An aspartate in a loop of the target, a GCN5-related N-acetyl transferase from Bifidobacterium, sat at the heart of this site, ringed by polar and basic side chains of a nanobody binder. All structures and binding outcomes described here came from computation, not measurement.

Target sequence: MAVHLLAFDGNRAVATCRFYADPDHSDQPGRYVIARLAVLPDAQGRGIGSQLLADAERRIAHSGGTIAAVHSENDHYKFYERRGYQLTDELYDDGRHGWLIKALI

Starting nanobody, numbered sequentially along the chain: DVQLVESGGGVVQPGGSLRLSCVASGYSLSILSMGWYRQAPGKEREKVAHIFLNGFALYADSAKGRFTISRDESKNTVYLQMNSLRPEDTAAYYCRALLSIEYKLYWGQGTLVTVSS

A model of the two together, with the target as the first chain:
């Protein structure tokens, strides 16, 4: 079951993501995936993506989650790294994409 | 390139302890995220523990409470302290490194751990 989040500028939805308990890492209880983080091009550069990511992290922690995980292309690793995520050794396609995690507690 | 050399494996009785070492060369642990995997006969290789650049550690369920991953940057070495060993811990143990600046993965050659009476 996924929770979907929207960010609005006035009445216009400009960013989205979703999060859910990670079904593929049951050995890491409290691990949630944050997925499909996207900001409309004309709303980028205003910190909306990082605010929405932080909102998802807070909701995960409120639900008892302890780890947030994202799957990212390598050209976005630094976005997540600047927000406290660390690249894991779960890399694919010669490092072109992979999982990053952040400890929430 | 990164080279990883494991040591410290051996034969031990159930309930015993071993400390595995993995010496890295080529790059400092300040940019190497390190972990341990194991492969028992007839089984797939599985993660045991991983230590990130900031010192955060993750453990497989089978290792929690018994194994501790740690590192010593001055020796460029990562350790796996294994306590309360059980026969099911018998496996080849492999060190793995993620070179964070290049997003590349490296394996060691492994060290054998046998737990039997």
């Amino acid at each position: 079951m996924a929770v979907h989040l929207l960010a609005f500028d006035g009445n216009r939805a400009v960013a989205t993501c979703r999060f859910y308990a990670d079904p593929d890492h049951s050995d890491q209880p409290g691990r949630y995936v944050i997925a499909r983080l996207a900001v409309l091009p004309d709303a980028q550069g205003r910190g909306i993506g990082s605010q929405l990511l932080a909102d998802a992290e807070r909701r995960i922690a409120h639900s008892g989650g302890t780890i947030a995980a994202v799957h990212s292309e390598n050209d976005h690793y630094k976005f997540y790294e600047r927000r406290g995520y660390q690249l894991t050794d779960e890399l694919y396609d010669d490092g072109r994409h992979g999982w990053l995690i952040k400890a929430l507690i | 390139d990164v080279q990883l050399v494991e040591s410290g494996g051996g034969v031990v009785q159930p309930g015993g302890s071993l400390r595995l070492s993995c010496v890295a060369s080529g790059y400092s642990l300040s940019i190497l995220s390190m972990g341990w995997y194991r492969q028992a006969p007839g089984k797939e290789r599985e993660k045991v523990a991983h230590i990130f650049l900031n010192g955060f550690a993750l453990y497989a369920d089978s290792a929690k409470g018994r194994f501790t991953i740690s590192r010593d940057e001055s020796k460029n070495t990562v350790y796996l302290q294994m306590n309360s060993l059980r026969p099911e811990d018998t496996a080849a143990y492999y060190c793995r490194a993620l070179l964070s600046i290049e997003y590349k993965l490296y394996w060691g050659q492994g060290t054998l751990v046998t737990v039997s009476s």

That aspartate, target D89, formed salt bridges with binder K47 and R96 and a hydrogen bond with binder Y37. The binder's CDR2 loop covered target Q86, T88 and I101, while CDR3 lay against target Y77, L87 and L91.

## Variant 1: F52->L, L98->I, Y103->D

This triple mutant showed a large loss in predicted affinity against the starting design. Binder F52 had rested on target Q86, T88 and I101, and binder L98 and Y103 had both touched target L87. No reliable pose emerged, and no single mutation could be blamed.

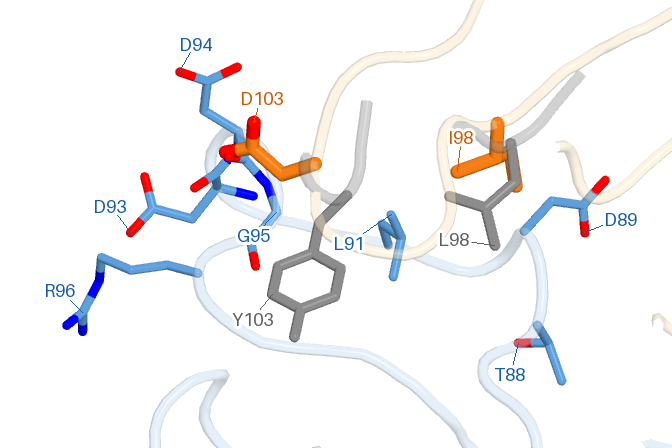
Y103->D and L98->I are overlaid on the earlier pose near target T88, D89 and L91, with old side chains gray, new ones orange and target residues blue. Each close-up shows one of several predicted models, with close polar atoms joined by dashes; the text goes by what most predictions agree on, which may be fewer bonds.

## Variant 2: F56->L, R96->H, Y103->H

With these mutations introduced, predicted affinity fell. Binder L56 only grazed target I101, and binder H96 replaced the salt bridge to target D89 with a hydrogen bond and packing. A new hydrogen bond from binder H103 to target E81 apparently did not compensate.

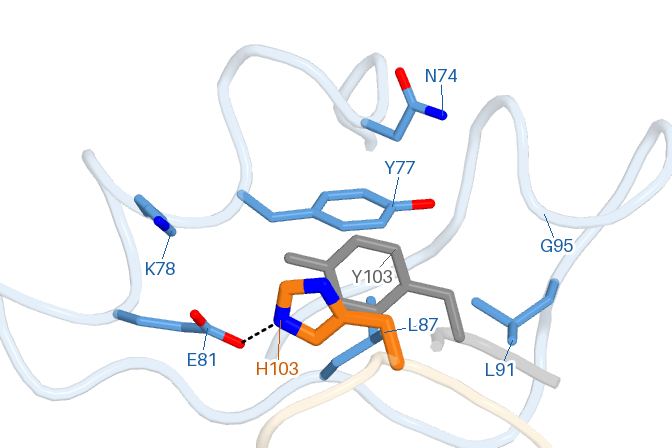
Y103->H is shown with target N74, Y77, E81 and L87.

## Variant 3: Y103->R

Carrying Y103->R alone, the binder was predicted to underperform the current lead. This CDR3 tyrosine had touched target N74, Y77 and L87, whereas arginine kept only Y77. The lost packing probably outweighed contacts gained elsewhere.

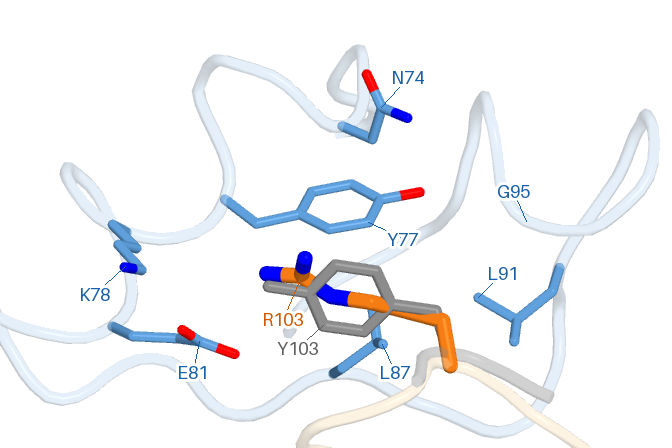
Y103->R is shown among target N74, Y77, E81 and L87.

## Variant 4: N54->D

Once N54->D was introduced, the nanobody became a far weaker binder in the model. The CDR2 asparagine had hydrogen-bonded to target Q86, and the mutant could not be placed with confidence. Aspartate adds a charge and removes a hydrogen-bond donor, which may have mattered in this version of the loop.

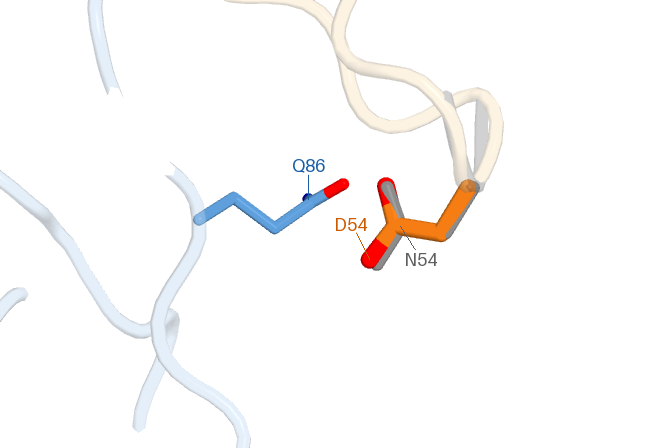
N54->D is overlaid on the earlier pose beside target Q86.

## Variant 5: F52->V, L53->Q, R96->Y

Together, these mutations seemed to hurt predicted binding badly. Binder F52 and L53 had met target Q86, and binder R96 had paired with target D89. Losing an aromatic face or a positive charge could each explain the result, but there was no dependable pose to inspect.

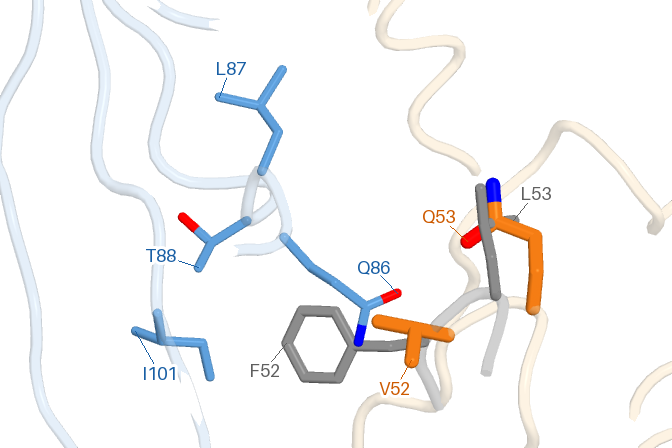
F52->V and L53->Q are overlaid on the earlier pose near target Q86, T88 and I101.

## Variant 6: Y59->L

Relative to the current lead, Y59->L left the predicted association about the same and was not kept. Both side chains merely brushed target D27, suggesting that this CDR2 position was peripheral.

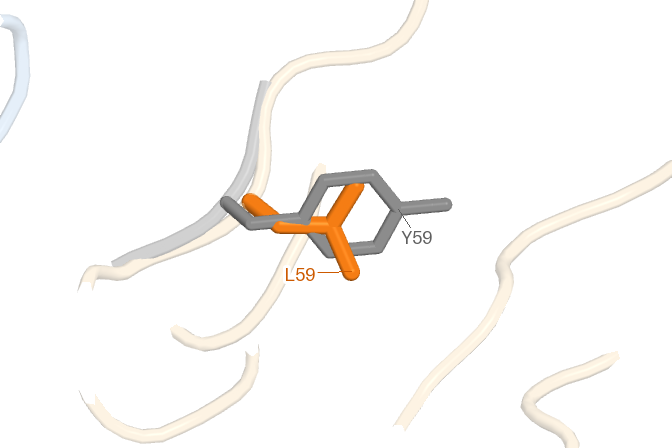
Y59->L is shown with no target residue close enough to draw.

## Variant 7: R96->T

R96->T produced a large loss in computed affinity. It removed the CDR3 salt bridge to target D89 and left no reliable pose. Short, neutral threonine presumably could not serve that carboxylate, a reading consistent with the losses in variants carrying histidine or tyrosine here.

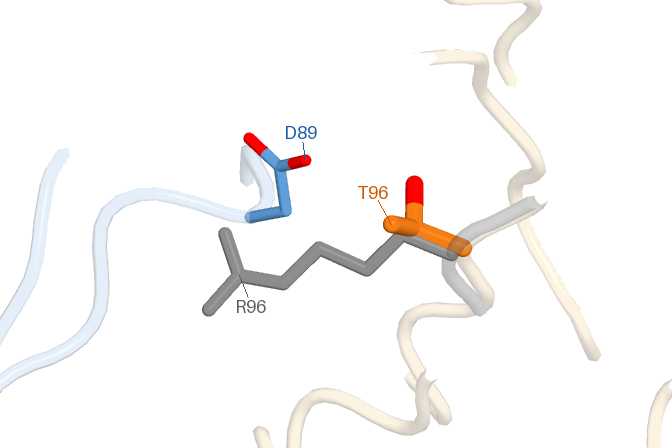
R96->T is overlaid on the earlier pose beside target D89.

## Variant 8: L98->N

With L98->N in place, predicted affinity fell sharply. The CDR3 leucine had packed against target L87, and the mutant's placement was uncertain. A polar amide was probably a poor partner for that hydrophobic side chain.

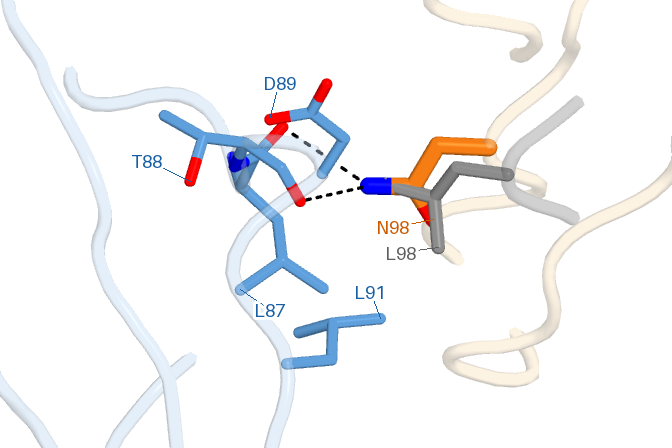
L98->N is shown with target L87, T88, D89 and L91.

## Variant 9: F56->W

With F56->W included, the binder was expected to outbind the current lead. The CDR2 phenylalanine had covered target I101 and A103, and tryptophan extended that coverage to target I67 and K102. The larger ring likely suited this mostly hydrophobic strand surface, even though binder N54 lost its hydrogen bonds to target Q86. This variant became the current lead.

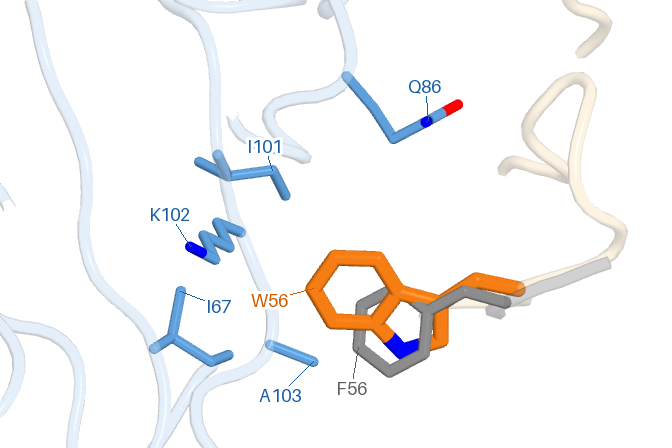
F56->W is shown against target I67, I101, K102 and A103.

## Variant 10: L99->N, S100->Q, Y103->R

Once these CDR3 mutations were introduced, the nanobody became a tighter predicted binder, and all three were carried forward. Binder position 99 still made no lasting contact, but Q100, unlike serine, hydrogen-bonded to the backbone of target L87. Binder R103 gave up target N74, retained Y77 and L87, and formed a salt bridge with E81.

Y103->R had been unfavorable alone, so its effect may have depended on its neighbors, or the other mutations may have supplied the gain.

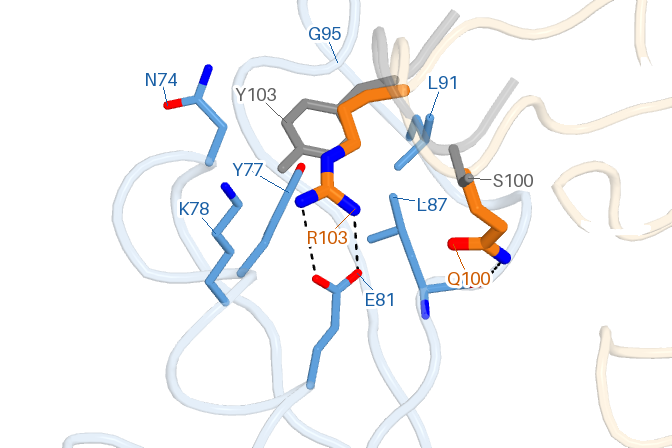
Y103->R and S100->Q are shown with target Y77, E81 and L87.

## Variant 11: L58->Y, L98->H, R103->L

This combination appeared very damaging to predicted binding. Binder L58 had made only glancing contacts, but L98 had packed against target L87 and T88, and binder R103 had paired with target E81. Leucine could not preserve that salt bridge, although the lack of a trustworthy pose left the cause open.

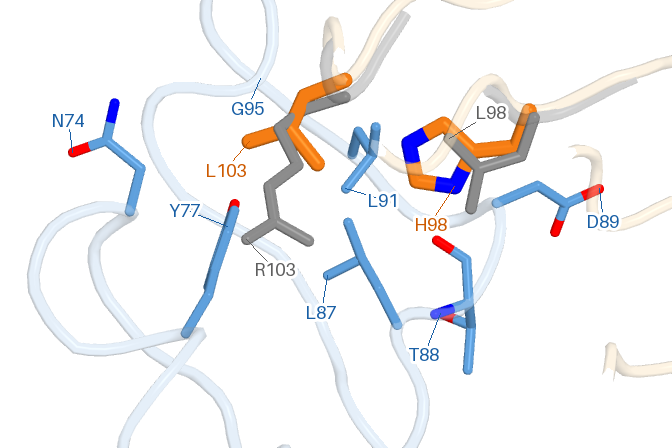
R103->L and L98->H are overlaid on the earlier pose near target Y77, L87 and T88.

## Variant 12: N54->D

Relative to the current lead, N54->D strengthened the predicted association and was kept. Both asparagine and aspartate hydrogen-bonded to target Q86, so the contacts did not explain the gain. The same mutation had been very costly in the starting design, suggesting that binder W56 or the altered CDR3 had changed what this position could accept.

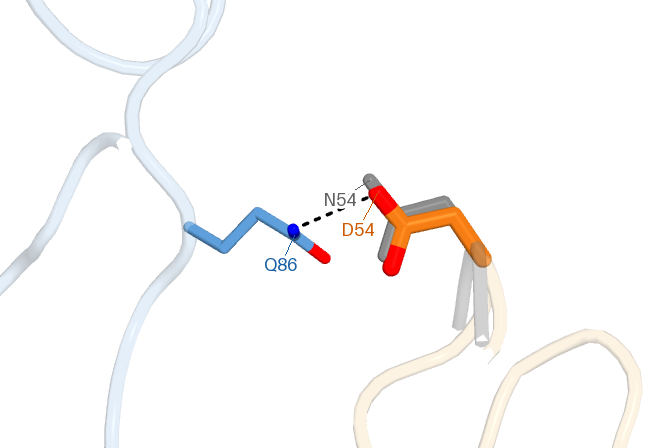
N54->D is shown beside target Q86.

## Variant 13: Q100->F

Q100->F brought a large loss in modelled affinity. Phenylalanine packed against target L87 but could not make glutamine's hydrogen bond to its backbone, and binder K47 lost a salt bridge to target E90. An exposed backbone group probably needed a polar partner here.

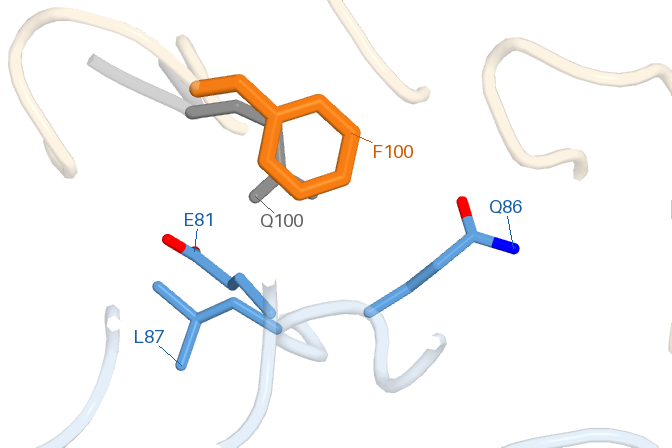
Q100->F is shown with target E81, Q86 and L87.

## Variant 14: L53->P

With L53->P introduced, predicted affinity held roughly steady, and the current lead was retained. By now this CDR2 leucine only skimmed target Q86, as did proline, so there was apparently little to lose.

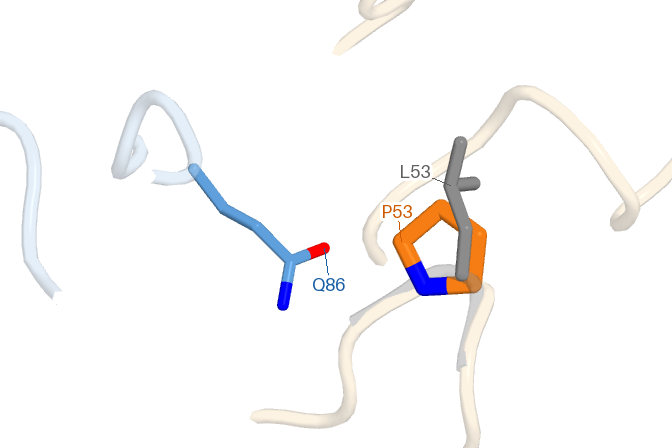
L53->P is shown beside target Q86.

## Variant 15: L58->G

Carrying L58->G, the binder was predicted to fall far behind the current lead. Leucine had only lightly touched target Q28 and I101, and glycine made no stable contact. Elsewhere, binder K47, H50 and W56 lost contacts with target E90, D89 and K102, respectively. Leucine may therefore have supported the shape of CDR2, which flexible glycine could not maintain.

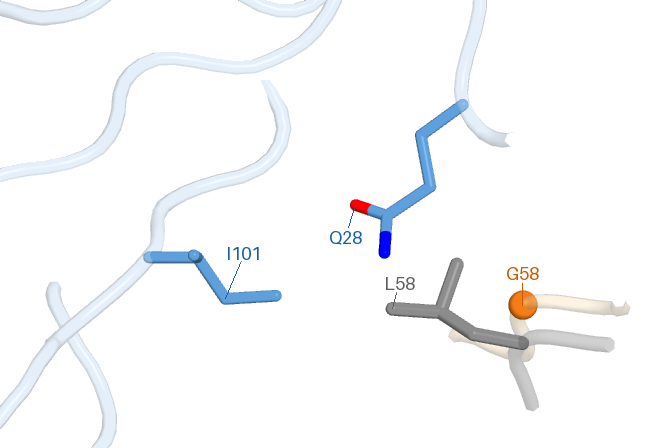
L58->G is shown with target Q28 and I101.

## Variant 16: D54->N, W56->L, R103->Y

Once these mutations were introduced, the nanobody became a far weaker predicted binder. Binder N54 no longer hydrogen-bonded to target Q86, and binder L56 scarcely reached target I101 and A103. Binder Y103 met target E81 with a hydrogen bond in place of a salt bridge. Any of these changes could have contributed.

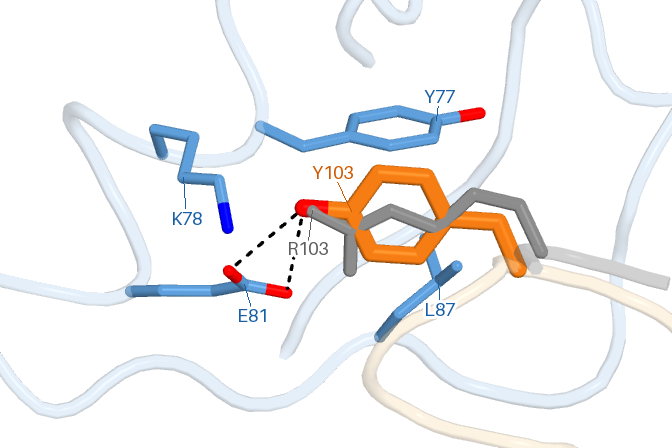
R103->Y is shown with target Y77, K78, E81 and L87.

## What the predictions favored

The best design was variant 12, which carried N54->D, F56->W, L99->N, S100->Q and Y103->R and was predicted to bind far better than the start.

Final sequence: DVQLVESGGGVVQPGGSLRLSCVASGYSLSILSMGWYRQAPGKEREKVAHIFLDGWALYADSAKGRFTISRDESKNTVYLQMNSLRPEDTAAYYCRALNQIERKLYWGQGTLVTVSS

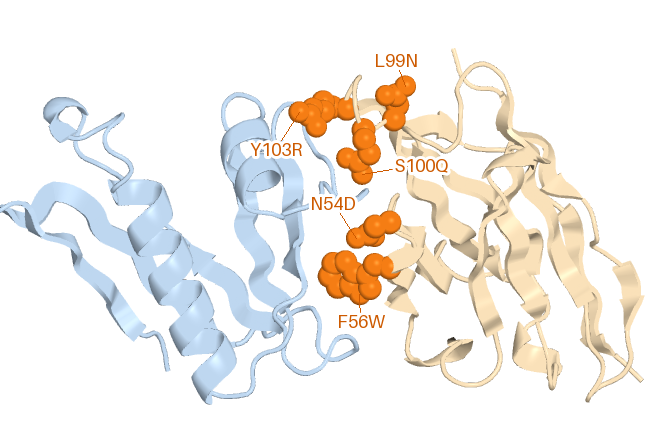
The whole final complex is shown with the target pale blue, the binder pale orange and the side chains that differ from the start as orange spheres.

The predictions favored positive charge facing the target's acidic loop, with binder R96 on target D89 and binder K47 on target D89 and E90. They also favored broad hydrophobic packing, with binder W56 across target I67, I101, K102 and A103, and binder L98 against target L87. Binder F52 added an aromatic face, though it was never mutated alone.

Polar partners completed the interface: binder Q100 for the backbone of target L87, binder D54 for target Q86, and binder R103 for target E81. The last two appeared in improved designs only alongside other changes, so their value seemed to depend on context.

Binder positions 53 and 59 tolerated the substitutions tried. The changes to avoid, according to the predictions, were removing the binder's charge at 96, making 98 polar, trading the hydrogen bond at 100 for a hydrophobic ring, and stripping 58 down to glycine.